# Side-chain swaps in a nanobody against a DUF6869 protein

The target is a DUF6869 domain-containing protein from Gammaproteobacteria.

Target sequence: MNALPELVSAYLIHYRSKDDALAWAYEAVDCAMHDLEHGVSLCLALIEAATNDAEIAYVASGPLEDLLTRVGCAAAEALEAPARRSSKVRLALSCVWLSPKASAYKKWYSLTQQYAYKNQGVGF

Starting nanobody, numbered sequentially along the chain: QVQLQESGGGLVQAGGSLRLSCTTSGLWQRLRLLSWFRQAPGEEREFVGAIGRISDNTDYADSVKGRFTISRDNAKNTFYLQMNSLKTEDTAVYYCAAAVVVSGRGPESYDYWGQGTQVTVSS

Backbone model:
Amino acid sequence: MNALPELVSAYLIHYRSKDDALAWAYEAVDCAMHDLEHGVSLCLALIEAATNDAEIAYVASGPLEDLLTRVGCAAAEALEAPARRSSKVRLALSCVWLSPKASAYKKWYSLTQQYAYKNQGVGF
Amino acid sequence: QVQLQESGGGLVQAGGSLRLSCTTSGLWQRLRLLSWFRQAPGEEREFVGAIGRISDNTDYADSVKGRFTISRDNAKNTFYLQMNSLKTEDTAVYYCAAAVVVSGRGPESYDYWGQGTQVTVSS
Repeated sequence: MNALPELVSAYLIHYRSKDDALAWAYEAVDCAMHDLEHGVSLCLALIEAATNDAEIAYVASGPLEDLLTRVGCAAAEALEAPARRSSKVRLALSCVWLSPKASAYKKWYSLTQQYAYKNQGVGF
Repeated sequence: QVQLQESGGGLVQAGGSLRLSCTTSGLWQRLRLLSWFRQAPGEEREFVGAIGRISDNTDYADSVKGRFTISRDNAKNTFYLQMNSLKTEDTAVYYCAAAVVVSGRGPESYDYWGQGTQVTVSS
């Protein structure tokens, strides 16, 4: 079993190095994105640990998008207070590519508009 | 390591249809964005369209919108480009591409590329 700081570090190293030996971190993070409390907590830890915009986009495209898709509107609601307090959270939310059909879509979209992070890291 | 391979290219008359396939090997689950690009002689590589690996979100270049459709089969680790109502200006080498981050249309955003397959549309 890996401690939370080790998991967070391994997930970001897996992105930076593209080292398949760290694929266990991807699996552990993916598994957590089915639970509201653990998923939100882990996403916020990943965002905080990210050292640049590319790492934030990586977290957003993976676990953050998965959390919003799988858990839905409750995840988006839980992210409002963090989005008010953190520009990194705001950037991460702007990098998510949600389907208009997702239950989280309306709340997520509202958060991106209200907190005005204009570079949607996704250029679609 | 992820490797991409296109198939299905060839010669077709204007107005016709072709379906391209891109088969992946390696860590399919790692991929987040699946795209097609094309390149005509003397031109830069042009975005054709993209689909999310998890979501059904798609995006298409204006020049192909309504005529081309991207789809995927997660069970086969494969994604497709259905090209209908083909025009002579669609003649190009078509490349599949994939990325671990959903970032945009630019070729610099993509981590993995296929070798390309020729599509030729005759009048």

No binding was measured; all structures and outcomes here come from computational prediction.

## Asn57→Arg/Asp111→Ser

Predicted binding after Asn57→Arg/Asp111→Ser is much weaker. In the starting nanobody, Asn57 of CDR2 rests on target Trp97 and hydrogen-bonds to the Leu98 backbone, while Asp111 of CDR3 forms a salt bridge with target Lys18. The candidate has no reliable bound position, and either swap could be responsible.

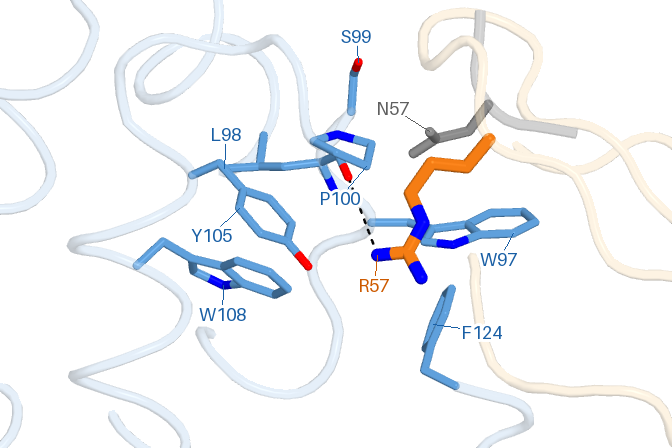
Asn57→Arg near target Trp97, Leu98 and Ser99, with the old side chain gray, the new one orange and target residues blue. Each close-up shows one of several predicted models, with close polar atoms joined by dashes; only those that persist from model to model count as bonds in the text.

## Arg53→Lys

Arg53→Lys leaves the nanobody's predicted binding about the same. Arg53 in CDR2 only grazes target Tyr26, and lysine finds no lasting partner. The swap keeps the positive charge and probably has little to disturb. The starting design remains the current lead.

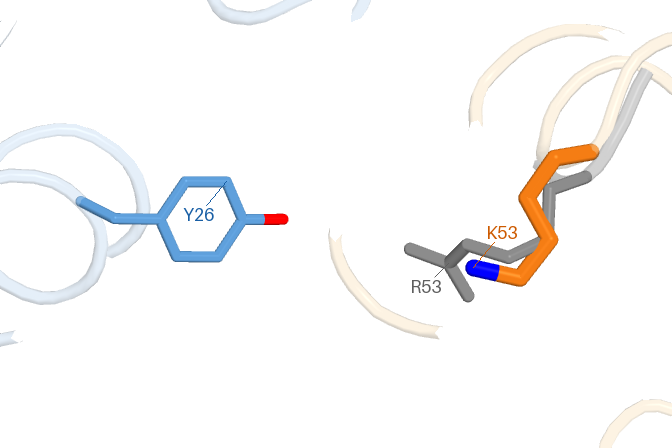
Arg53→Lys beside target Tyr26.

## Leu27→Gly/Asn57→Ala

Engineered into the current lead, Leu27→Gly/Asn57→Ala is predicted to loosen binding greatly. Glycine removes the CDR1 side chain that touches target Asp20, and alanine lacks the amide with which Asn57 can hydrogen-bond. The complex becomes too uncertain to interpret, so the two swaps cannot be separated.

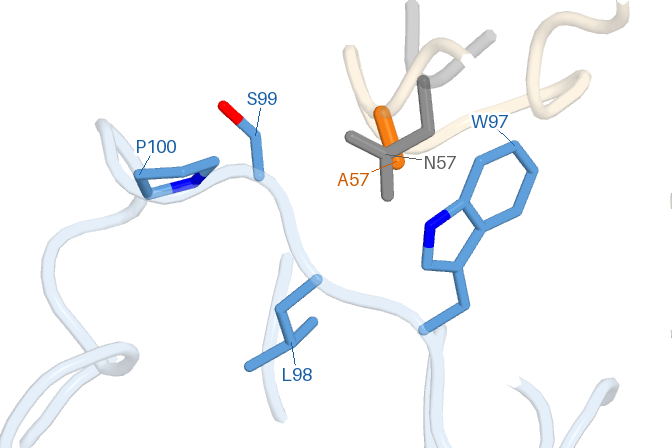
Asn57→Ala near target Trp97, Leu98 and Ser99.

## Gln29→Tyr/Arg53→Lys

Modelled binding after Gln29→Tyr/Arg53→Lys is stronger. Gln29 in CDR1 offers a backbone hydrogen bond to target Tyr26. Tyrosine keeps it, lays its ring against target His14 and Tyr26, and hydrogen-bonds to His14 and Asp20.

Lys53 still has no steady partner and was neutral alone, so the gain probably comes from position 29. Both swaps enter the current lead.

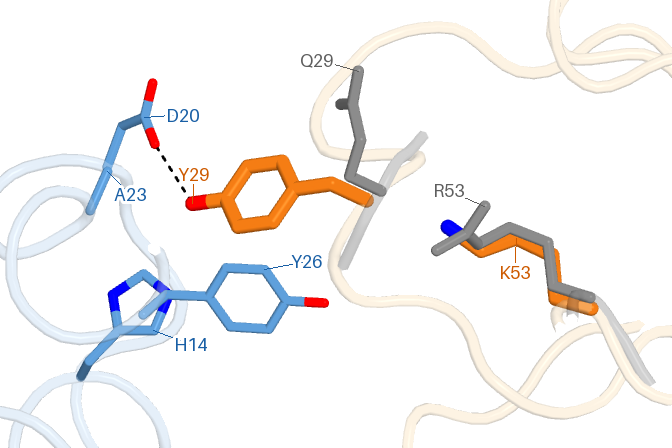
Gln29→Tyr/Arg53→Lys, with target His14, Asp20, Ala23 and Tyr26.

## Arg32→His/Val100→Glu

Arg32→His/Val100→Glu renders the nanobody more potent in predicted binding. In CDR1, histidine gives up Arg32's salt bridge to target Asp66, keeps the contact with Ser61 and the hydrogen bond to Tyr26, and adds packing against Tyr58. In CDR3, Val100 touches target Tyr15, whereas glutamate meets Tyr58 and pairs with the positive Lys18.

The nanobody's Arg30 also gains contact with target Tyr15 and Tyr26. This candidate cannot apportion the credit, and both swaps are carried forward.

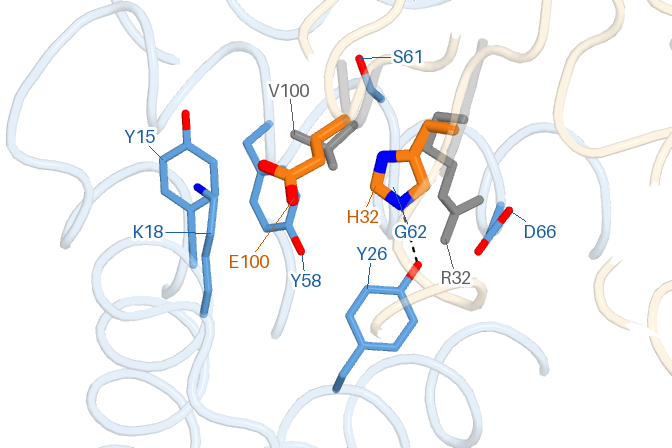
Arg32→His/Val100→Glu, with target Tyr15, Lys18, Tyr26, Tyr58 and Asp66.

## Leu27→Phe

Introduced into the current lead, Leu27→Phe preserves predicted binding. Leucine now lies against target Lys18, and the larger ring reaches Asp20 too. These charged neighbours probably offer little reward for more hydrophobic surface. Leu27 stays.

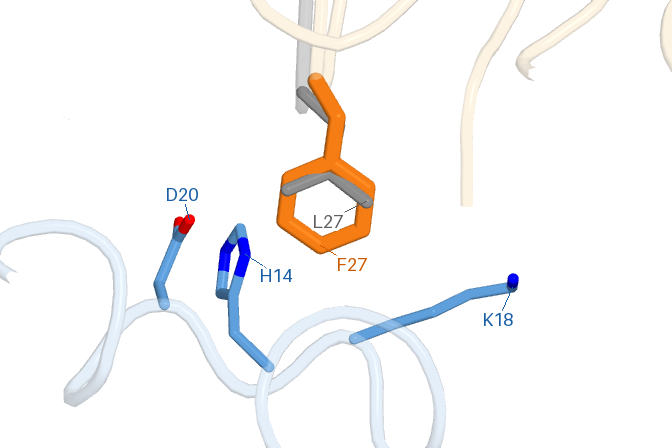
Leu27→Phe near target His14, Lys18 and Asp20.

## Asn57→Ile/Thr58→Tyr

Computed binding after Asn57→Ile/Thr58→Tyr is weaker. In the current lead, Asn57 hydrogen-bonds to the backbone of target Trp97 and Ser99; isoleucine keeps only packing against Trp97. Its CDR2 neighbour Thr58 hardly reaches the target, while tyrosine meets Trp97 and Phe124 and hydrogen-bonds to Glu65.

Meanwhile, the nanobody's Ala50 and Asp59 lose target Phe124, and Asp59 loses Trp97 too. The new contacts, including a salt bridge from Lys53 to target Asp30, apparently fail to repay these losses.

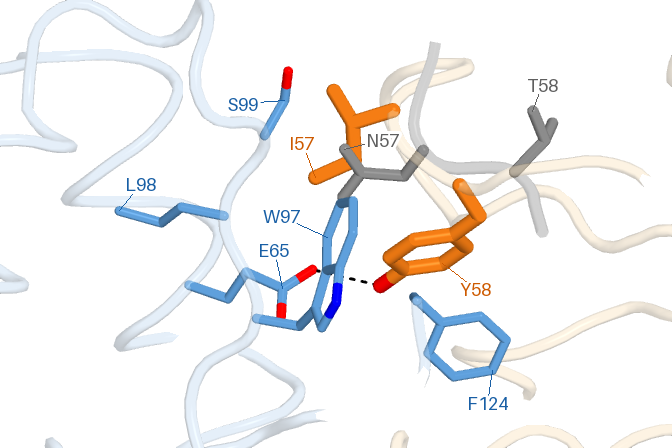
Asn57→Ile/Thr58→Tyr, with target Glu65, Trp97, Ser99 and Phe124.

## Val101→Ile

Val101→Ile renders the nanobody a stronger binder in the prediction. Valine in CDR3 sits against target Ala57 and Tyr58. Isoleucine retains both and extends to Ala54. Its extra carbon plausibly fills space beside the small alanines while preserving valine's branching near the backbone. This candidate becomes the current lead.

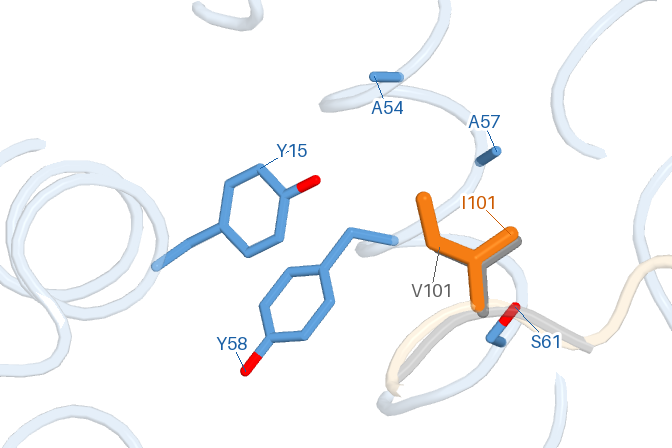
Val101→Ile against target Ala54, Ala57 and Tyr58.

## Ser103→Asn

Built into the current lead, Ser103→Asn loosens predicted binding. Ser103 in CDR3 makes a backbone-to-backbone hydrogen bond with target Gly123. Asparagine loses it and merely brushes that segment, while framework Phe47 loses contact with target Phe124. A side chain can evidently matter to a backbone bond, perhaps because a larger one shifts the loop.

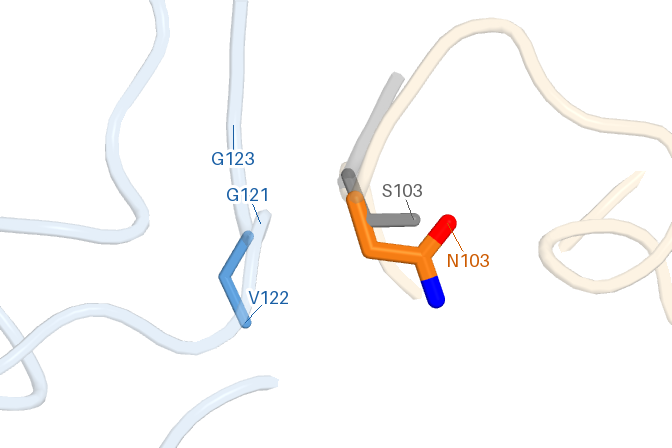
Ser103→Asn beside target Gly121, Val122 and Gly123.

## Thr58→Trp/Val102→Phe

Expected binding after Thr58→Trp/Val102→Phe is far weaker. Tryptophan, like threonine, scarcely touches target Trp97. Val102 in CDR3 nestles among target Ser61, Trp97, Val122 and Phe124. Phenylalanine keeps the backbone hydrogen bond to Ser61 and meets Gly123, but loses packing with Ser61 and Val122.

Hydrogen bonds from nanobody Ser103 to target Gly123 and from Arg30 to target His14 also disappear. Crowding at position 102 is plausible, although Trp58 may contribute.

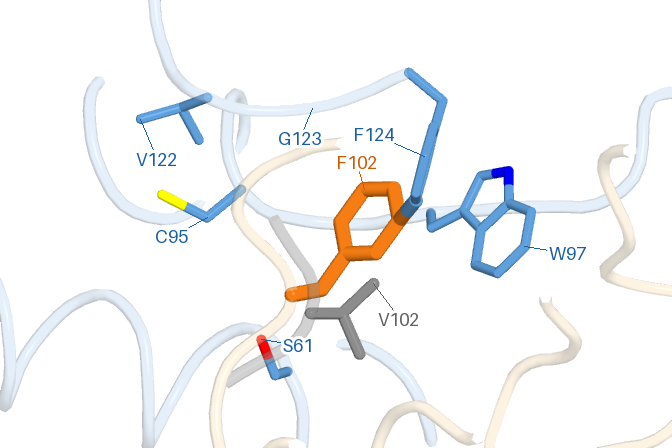
Val102→Phe among target Ser61, Trp97, Val122, Gly123 and Phe124.

## Asn57→Met/Ile101→Leu

Asn57→Met/Ile101→Leu renders the nanobody less potent in modelled binding. Methionine spreads along target Trp97 through Pro100 but forfeits asparagine's hydrogen bonds to the backbone. Leucine touches the same target residues as isoleucine: Ala54, Ala57 and Tyr58. The nanobody's Lys53 also loses a hydrogen bond it has by now formed with target Tyr26.

The missing polar contacts are a likely cost, though leucine's different shape may matter too.

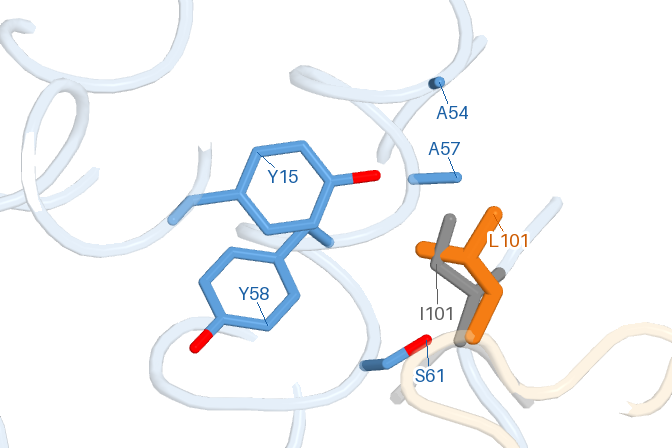
Ile101→Leu against target Ala54, Ala57 and Tyr58.

## Leu33→Ser/Asp59→Lys

Placed in the current lead, Leu33→Ser/Asp59→Lys sharply loosens predicted binding. Leu33 in CDR1 and Asp59 in CDR2 both lie against target Trp97 and Phe124. Serine removes hydrophobic bulk, and lysine lengthens the side chain and reverses its charge. Either might disrupt this aromatic patch, but no dependable binding geometry emerges to show how.

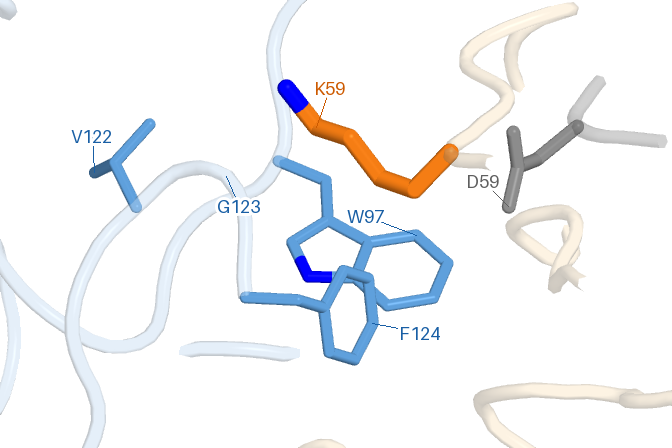
Asp59→Lys near target Trp97 and Phe124.

## His32→Arg

Predicted binding after His32→Arg is much weaker. The restored arginine forms salt bridges with target Glu65 and Asp66 and hydrogen-bonds to the Ser61 backbone, but loses histidine's hydrogen bond to Tyr26 and packing against Tyr58. The nanobody's Arg30 and Lys53 lose Tyr26 too, and Arg30 leaves Tyr15.

This reversal isolates the value of His32 in the current lead. A compact ring among the target's tyrosines appears worth more than salt bridges, which must compete with water.

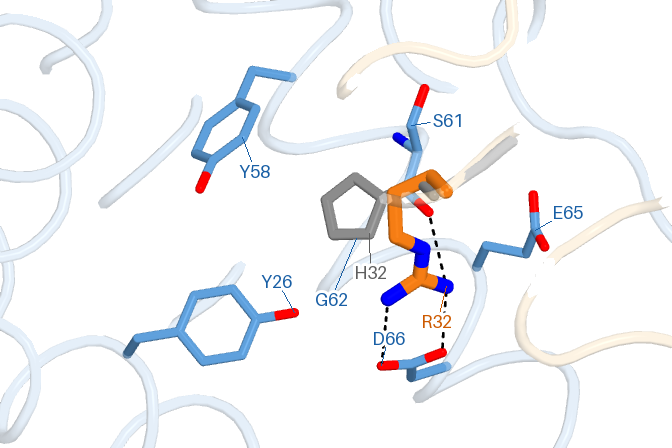
His32→Arg, with target Tyr26, Tyr58, Glu65 and Asp66.

## Asp59→Leu/Gly104→Thr

Asp59→Leu/Gly104→Thr lowers the nanobody's computed binding strength. Leucine meets target Trp97 and Phe124 just as aspartate does, and position 104 in CDR3 stays marginal to the interface. Elsewhere, nanobody Ala50 loses target Phe124, and Arg30 loses target Lys18. The swapped residues' own contacts do not explain the decline; threonine may restrict a loop shape that glycine allows.

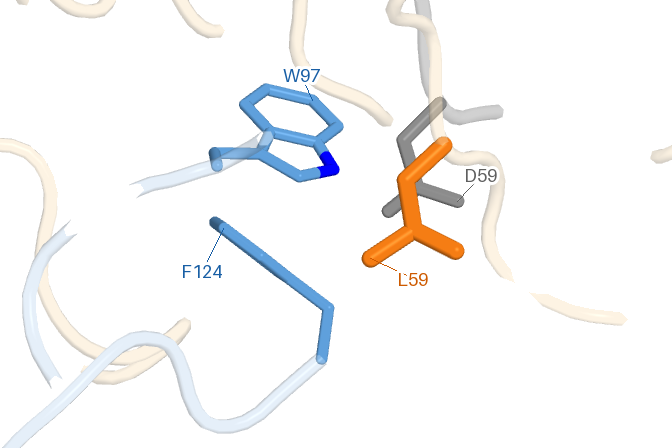
Asp59→Leu beside target Trp97 and Phe124.

## Ile51→Gln/Ile54→Leu

Added to the current lead, Ile51→Gln/Ile54→Leu roughly preserves predicted binding. Both positions lie in CDR2. Position 51 only skims target Trp97 with either residue, while Leu54 keeps isoleucine's contact with target Thr69 and adds Asp66. These seem to be tolerant edge positions, and neither swap is kept.

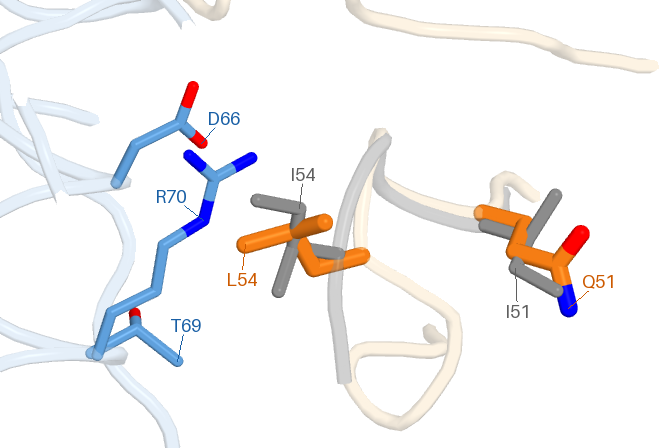
Ile54→Leu/Ile51→Gln, with target Asp66, Thr69 and Arg70.

## Tyr29→Leu

Modelled binding after Tyr29→Leu is about the same. Leucine gives up tyrosine's contacts with target His14, Asp20 and Ala23, but retains packing and the backbone hydrogen bond at Tyr26 and adds Glu27. The nanobody's Arg30 loses several contacts, while Ile54 gains target Gly62.

Tyrosine's side-chain hydrogen bonds therefore seem dispensable. What it shares with leucine, and the original glutamine lacks, is hydrophobic packing against target Tyr26. Tyr29 stays.

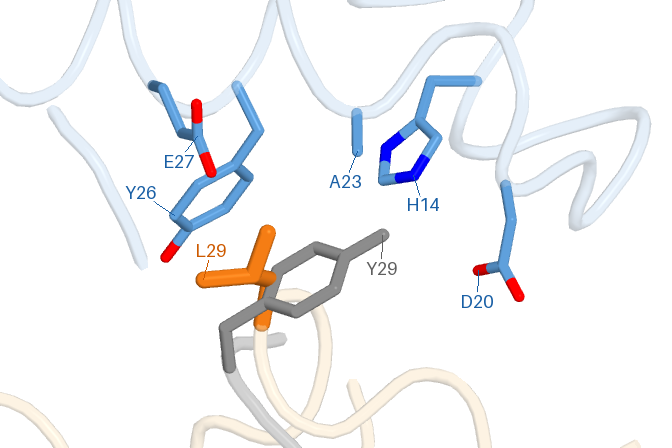
Tyr29→Leu, with target His14, Asp20, Ala23, Tyr26 and Glu27.

## The final design

The best design carries Gln29→Tyr/Arg32→His/Arg53→Lys/Val100→Glu/Val101→Ile. It is predicted to bind far better than the starting nanobody, with a confidently modelled interface.

Final sequence: QVQLQESGGGLVQAGGSLRLSCTTSGLWYRLHLLSWFRQAPGEEREFVGAIGKISDNTDYADSVKGRFTISRDNAKNTFYLQMNSLKTEDTAVYYCAAAEIVSGRGPESYDYWGQGTQVTVSS

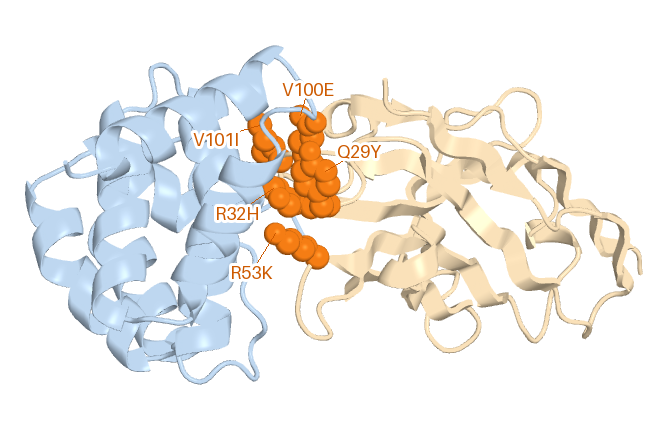
The final complex, with the target pale blue, the nanobody pale orange and the changed side chains as orange spheres.

## What this target wants from a binder

Around target Tyr26 and Tyr58, the predictions favor close packing. The binder does well with tyrosine or leucine at 29, histidine rather than arginine at 32, and isoleucine rather than valine at 101. Its Arg30 supports this region through target His14, Tyr15 and Tyr26. Glu100 lies against target Tyr58, but its own contribution is untested, and its bridge to Lys18 is absent from the final model.

Around target Trp97 and Phe124, the predictions favor keeping the binder's Leu33, Phe47, Ala50, Asp59 and compact Val102. They also favor a small serine at 103 and asparagine at 57, both hydrogen-bonded to the target backbone. Every candidate replacing Asn57 fares worse, although each carries a second swap.

Binder positions 27, 51, 53 and 54 tolerate some substitutions without predicted gain. The changes to avoid are asparagine at 103, arginine at 32 and, less certainly, bulky rings at 58 or 102. Added contacts tend not to help when they come at the expense of those already holding the two aromatic patches.